# Side-chain replacements in a minibinder against shikimate kinase

The target is shikimate kinase: MVADTRNLVFIGMPGSGKSTVGVLVAKRLGLGFVDTDLLIQQEAERTLQDIVDQDGYVALRQIEEQVLLGLDVQGQVISTGGSAVYSAEAMKHLKTNGTVVFLDIPLQCVIERIGDYSLRGISRRPDQSLSDLFDERFALYTQYADLTIQGEGMNQDQVCEAVITGLGA

The starting minibinder has 75 residues: MSEEEWRRLVRLGRAFLRLGRVQLKEILNYLEKARENPGEAEYLEEAAEVVREQEESLEYLERVLEEAAERVRRQ

This is the structural model for those sequences.
């Protein structure tokens, strides 16, 4: 039985392990799991990459904002897209009934997990480097986080344990 | 403060510099759209919302800096 813990909202860069760690945490705490990227794709009936290619990154962020604002769930681990933090309204909504957890993984680790710098589905300006994007988003992730997990040198199980320890569970 | 804590603080400062540049650019873009559409208040309202978001970010950074300064004073 889930105690008074509402939702757990994971934020962080693509490749930070939000979905993998999120599922592990959900299993450990008996919570459900929601992947908002999948909800966005269902709502738009397109992949994230198609939305960016056809309509641009601003359109993707707008769809993401509407999907997040429409979430009315409890007892879920919510894995957000890397750009969710660009919507102050969506973040405020998520924090109302959830604890925001930032998975802070070094840029080099993100690059290694993603592999190819020619990233598909990442909401960024056409001339923005991944390093510039990382720095810009780091400010927002840090600002919105209730709990930051510094995952350098940790595998997914260690990150999961650190999250649970940080929550006081 | 440890060297790691100083590095994280500098990293955070750099991050907010980049965010602030983006926010100011968005404000300018909305102002240009407002000029092109002078009978519509929406673009100015959007620009004002970006300003409010920037204020929240700067308030957060201020709290971080004040906390760090307090720790330095207690060394």
């Amino acid at each position: 039985m889930v105690a008074d813990t509402r939702n757990l909202v994971f934020i962080g860069m693509p490749g930070s392990g939000k979905s993998t760690v999120g599922v592990l945490v959900a299993k450990r705490l008996g919570l459900g799991f929601v992947d908002t990227d999948l909800l966005i794709q269902q709502e738009a009936e397109r992949t994230l990459q198609d939305i960016v290619d056809q309509d641009g990154y601003v359109a993707l962020r707008q769809i993401e904002e509407q999907v997040l604002l429409g979430l009315d769930v409890q007892g879920q681990v919510i894995s957000t897209g890397g750009s969710a933090v660009y919507s102050a309204e969506a973040m405020k909504h998520l924090k109302t009934n959830g604890t925001v957890v930032f998975l802070d993984i070094p840029l080099q680790c993100v690059i290694e997990r993603i592999g190819d710098y020619s990233l598909r589905g990442i909401s960024r300006r056409p001339d923005q480097s991944l390093s510039d994007l990382f720095d810009e988003r780091f400010a927002l992730y840090t600002q919105y986080a209730d709990l930051t997990i510094q995952g350098e040198g940790m595998n997914q199980d260690q990150v999961c344990e650190a999250v649970i320890t940080g929550l006081g569970a | 403060m440890s060297e790691e804590e100083w590095r994280r603080l500098v990293r955070l400062g750099r991050a907010f510099l980049r965010l602030g540049r983006v926010q100011l650019k968005e404000i300018l873009n909305y102002l240009e759209k407002a000029r092109e559409n002078p009978g519509e208040a929406e673009y100015l309202e959007e620009a004002a919302e970006v300003v409010r978001e920037q204020e929240e970010s700067l308030e957060y950074l201020e709290r971080v800096l004040e906390e760090a300064a307090e720790r330095v004073r207690r060394q």

All structures and changes in binding described here are computed predictions, not measurements.

## Trial 1: R18Y

What happens when R18, on the binder's first helix, becomes tyrosine?

R18Y is a poorer predicted binder, so the starting design remains the parent, the best design so far and the basis of the next trial. R18 lies against the target's D132 and D135 and forms a salt bridge with each. Y18 rests on D132 and E136 but has no charge to pair with them, which suggests that this acidic patch favors a positive side chain.

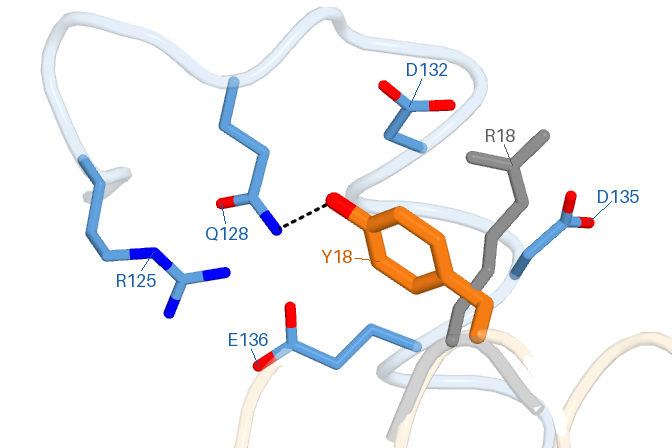
R18Y is shown with target residues R125, Q128, D132, D135 and E136, with the old side chain in gray, the new one in orange and the target's residues in blue. These views use one predicted model apiece and draw its polar contacts as dashes; a bond that most other predictions lack is treated as absent in the text.

## Trial 2: F16D

How does the design fare with aspartate in place of F16 on the first helix?

F16D gives a far poorer predicted binder and is dropped. The ring of F16 sits against the target's A139, while the variant has no reliable bound arrangement from which to read contacts. A short, charged side chain is probably a bad match for alanine's methyl group.

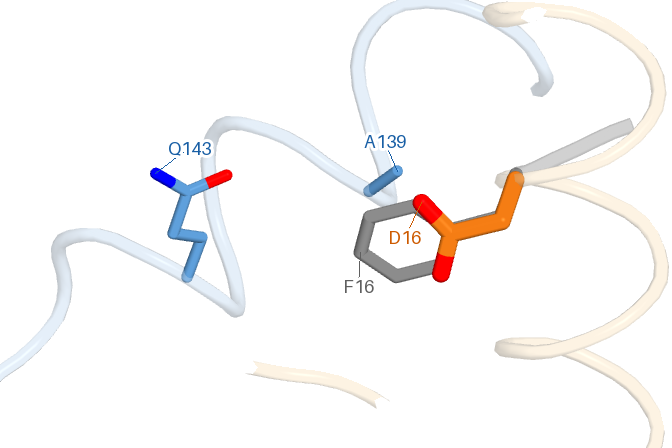
F16D is shown with the target's A139 and Q143.

## Trial 3: Q23R

What follows from exchanging Q23, further along the first helix, for arginine?

With Q23R the design is a better predicted binder, and it becomes the parent. Q23 has no consistent contact with the target, whereas the longer R23 just grazes the target's L140. Elsewhere, the binder's R8 gains a contact with the target's F138. Either change may help, though such modest contacts do not clearly explain the gain.

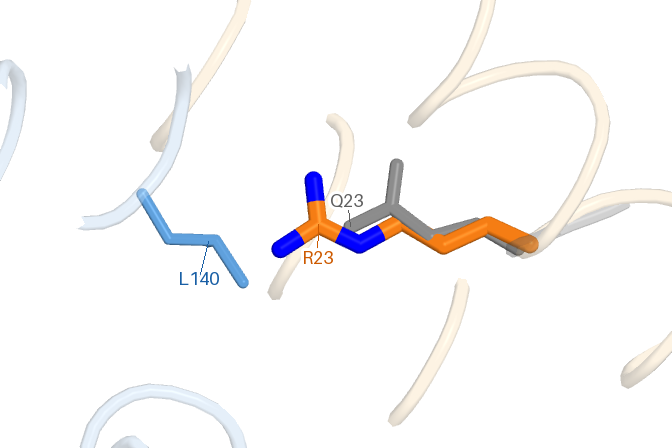
Q23R is shown with the target's L140.

## Trial 4: R23A

What is the effect of shortening the binder's new R23 to alanine?

The result is a poorer predicted binder, so R23 is carried forward. The light touch on the target's L140 disappears, and A23 finds no regular partner. Since both glutamine and alanine trail arginine, its reach or its positive charge may be what matters here.

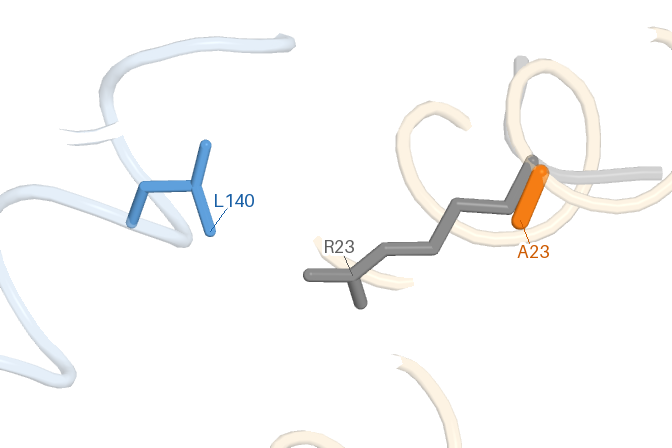
R23A is shown with the target's L140.

## Trial 5: A15L

How does the first helix respond when A15 grows into leucine?

A15L makes the design a much poorer predicted binder, and the parent keeps A15. That alanine fits against the target's A139, but with leucine the binder cannot be placed on the target with confidence. Both side chains are nonpolar, so size is the likely problem: where two helices approach closely, there may be room for little more than a methyl group.

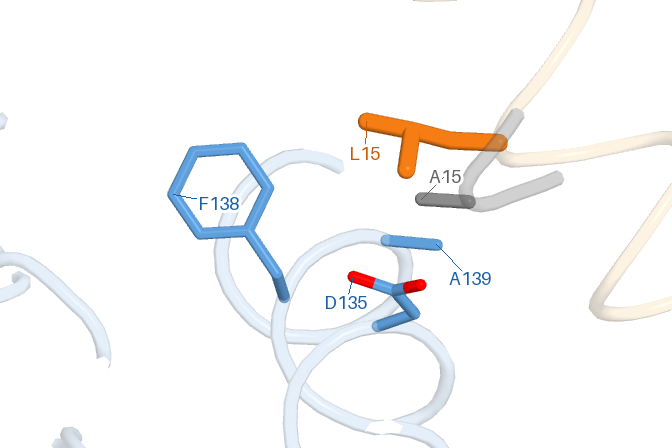
A15L is shown with the target's D135, F138 and A139.

## Trial 6: R11A

What comes of trimming R11, on the first helix, to alanine?

This variant is a poorer predicted binder and is set aside. R11 forms a salt bridge with the target's D104 and leans on F138. A11 does neither, and the binder's R8 also loses its contact with F138. Arginine seems to suit this spot because it offers both a charge for the acid and a long side chain for the ring, though the trial does not separate these roles.

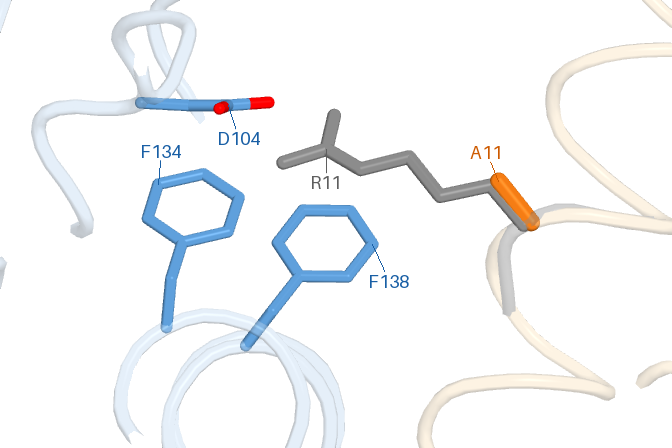
R11A is shown with the target's D104, F134 and F138.

## Trial 7: L19K

What does lysine do in place of L19 on the first helix?

It yields a far poorer predicted binder, so L19 stays. Leucine covers the target's A139 and L140, and the lysine variant has no dependable placement. The target's acidic E136 is nearby, but the cost of bringing a charge onto a nonpolar patch probably outweighs any attraction to it.

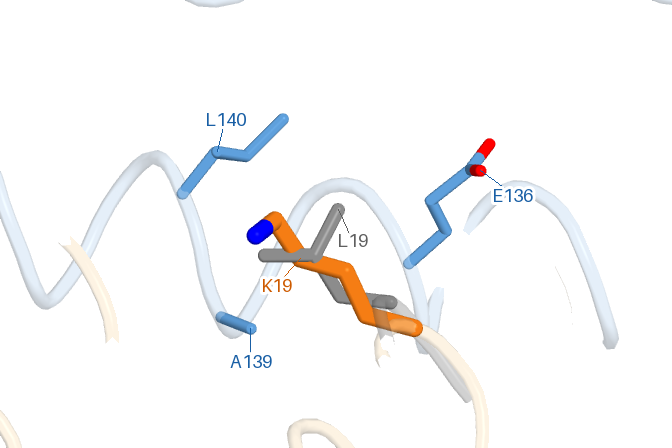
L19K is shown with the target's E136, A139 and L140.

## Trial 8: S57Q

On the binder's second helix, how does glutamine compare with S57?

S57Q is a much poorer predicted binder than the parent and is not kept. S57 makes a hydrogen bond to the target's Q143, whereas Q57 loses that bond and lies against L140. Glutamine can also form hydrogen bonds, but its extra length may carry the polar group past the partner that serine reaches.

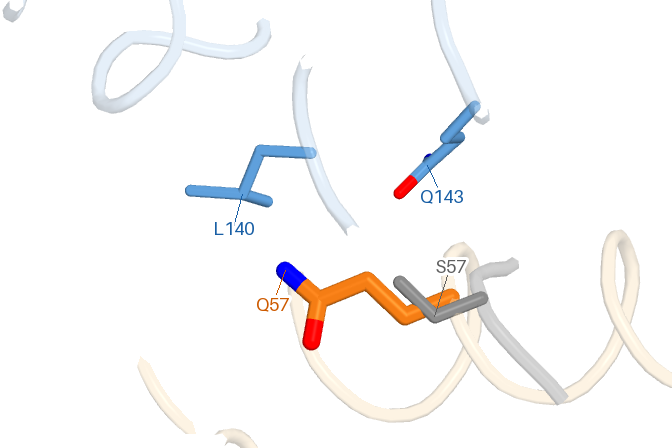
S57Q is shown with the target's L140 and Q143.

## Trial 9: F16S

What happens when the binder's F16 becomes a small, uncharged serine?

A far poorer predicted binder results, and the parent is unchanged. The ring that rests on the target's A139 is gone, and the variant's position on the target is uncertain. Serine carries no charge, so the setback it shares with aspartate points to the loss of nonpolar bulk as a common cause.

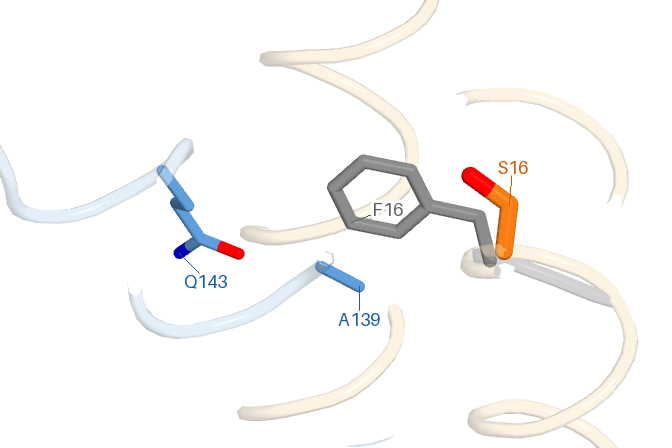
F16S, laid onto the earlier design's pose, is shown with the target's A139 and Q143.

## Trial 10: F16Y

How does the design fare if the binder's F16 keeps its ring and gains a hydroxyl, as tyrosine?

F16Y is a poorer predicted binder, though the drop is smaller than with aspartate or serine, and F16 remains. Y16 still sits against the target's A139 and adds hydrogen bonds to the A139 backbone and to Q143. The contacts alone do not explain the loss. One possibility is that the new bonds fail to repay the cost of taking the hydroxyl out of water.

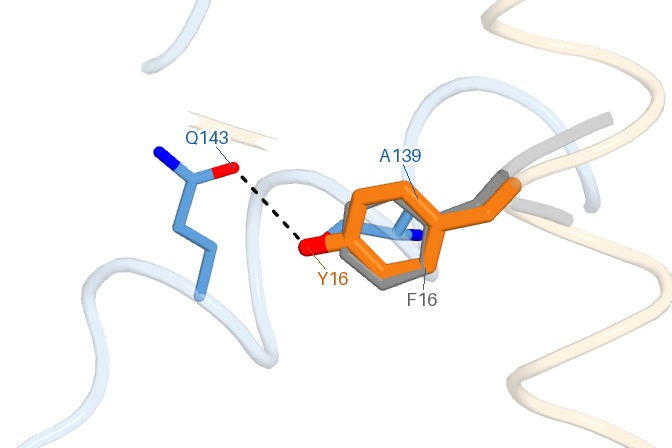
F16Y is shown with the target's A139 and Q143.

## Trial 11: E56K

What is the effect of reversing a charge on the second helix, from E56 to lysine?

The reversal produces a poorer predicted binder and is discarded. E56 and K56 each only brush the target's Q143, so direct contacts offer no explanation. The target's K92 is in the vicinity and might favor an acid over another lysine at longer range, but this is only an inference.

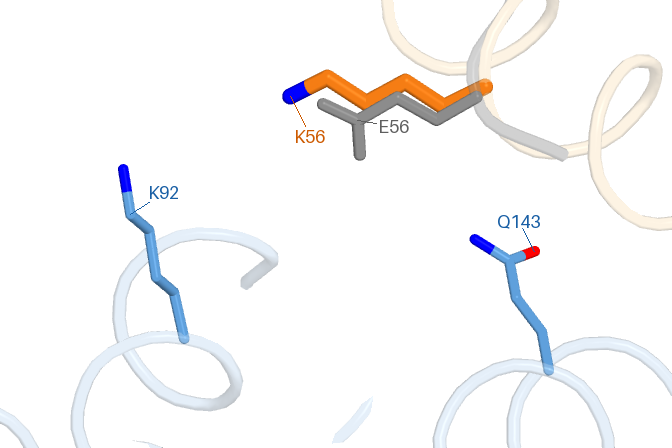
E56K is shown with the target's K92 and Q143.

## Trial 12: V22S

What follows when V22, on the first helix, becomes serine?

V22S is a better predicted binder and takes over as the parent, which now carries both R23 and S22. V22 presses a nonpolar side chain against the target's E136, while S22 makes hydrogen bonds to both E136 and R125. A small hydroxyl-bearing residue plausibly suits this charged surface because it can donate a bond to the acid and accept one from the arginine.

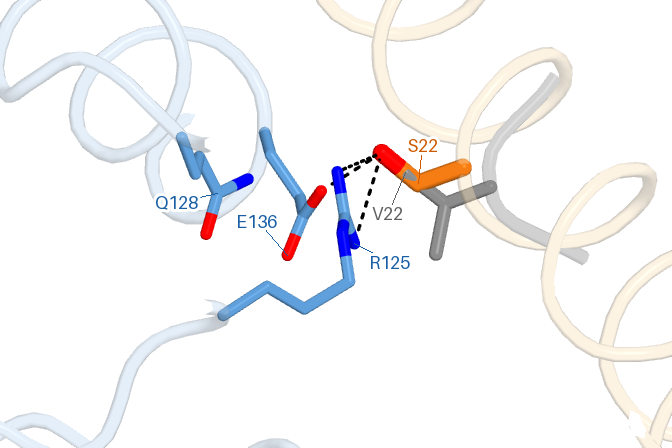
V22S is shown with the target's R125, Q128 and E136.

## Trial 13: F16M

How does a flexible methionine compare with the binder's F16?

F16M is about as good a predicted binder as the parent, which keeps F16. M16 lies against the target's A139 just as the ring does. Taken with aspartate, serine and tyrosine, this suggests that the position needs a sizeable nonpolar side chain without a polar tip, and that it need not be aromatic.

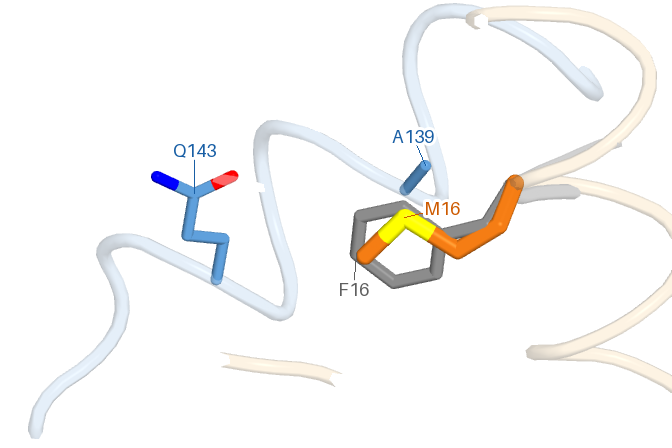
F16M is shown with the target's A139 and Q143.

## Trial 14: Y60R

What does arginine do in place of Y60 on the second helix?

Y60R leaves the design a far poorer predicted binder, so Y60 is retained. Tyrosine lies across the target's T142 and Q143 and makes a hydrogen bond to the T142 backbone. With arginine, no trustworthy bound structure emerges. Arginine can also donate hydrogen bonds, so the missing ring or the added charge is the likelier cause.

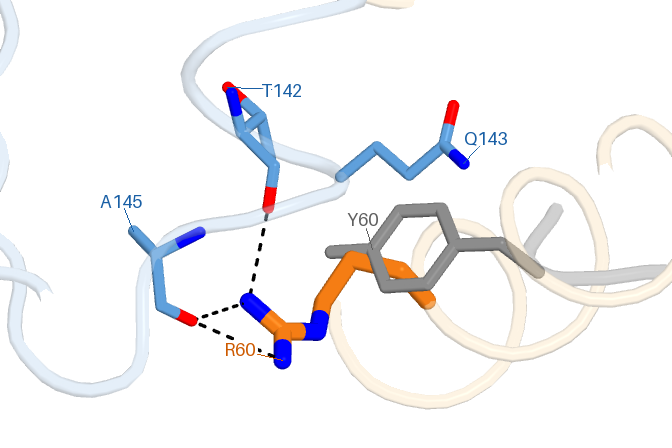
Y60R is shown with the target's T142, Q143 and A145.

## Trial 15: Y60F

What happens when the binder's Y60 loses only its hydroxyl, becoming phenylalanine?

The variant is a comparable predicted binder, and the parent stays as it is. F60 keeps the contacts with the target's T142 and Q143 but gives up the backbone hydrogen bond. Read alongside Y60R, this implies that the ring supplies most of the benefit and the hydroxyl adds little.

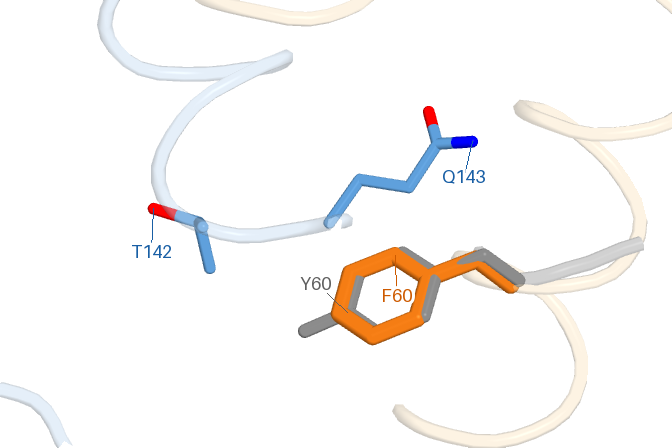
Y60F is shown with the target's T142 and Q143.

## The final design

The best design carries Q23R and V22S and is a far better predicted binder than the starting one.

Its sequence is: MSEEEWRRLVRLGRAFLRLGRSRLKEILNYLEKARENPGEAEYLEEAAEVVREQEESLEYLERVLEEAAERVRRQ

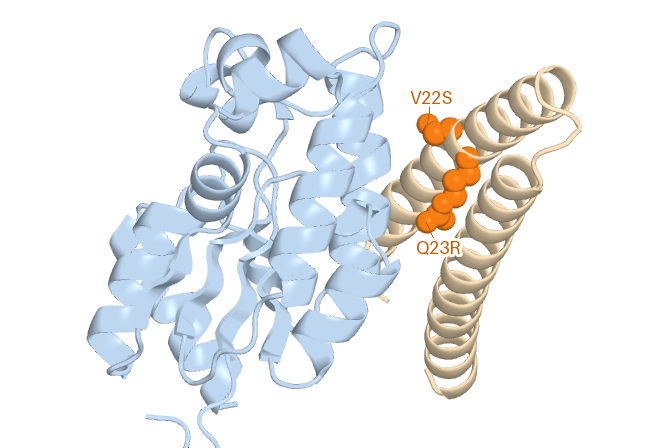
The whole final complex is shown with the target in pale blue, the binder in pale orange and the side chains changed by V22S and Q23R as orange spheres.

## What this target wants from a binder

The predictions favor a nonpolar center on the binder's first helix, where L12, A15, F16 and L19 meet the target's F138, A139, L140 and T142. Position 15 appears to need a small side chain, position 16 a large nonpolar one such as phenylalanine or methionine, and position 19 a nonpolar one such as leucine. L12 is never varied, so its role is inferred from contacts alone. On the second helix, the predictions favor a short polar residue at 57 to bond with the target's Q143, and an aromatic ring at 60 to cover T142 and Q143.

Around that center, they favor polar side chains matched to the target's charges: arginine at 11 for D104, arginine at 18 for the acidic patch around D132, and serine at 22 for R125 and E136. Arginine at 23 and glutamate at 56 are also preferred to the alternatives tried, although neither is among the main contacts of the final complex.

The replacements predicted to cost most are added bulk at 15, a small polar or acidic residue at 16, a positive charge at 19 or 60, and a longer side chain at 57. Extra hydrogen bonds are no guarantee of a better predicted binder: they accompany a gain at 22, where the target is charged, and a loss at 16, which faces the nonpolar A139.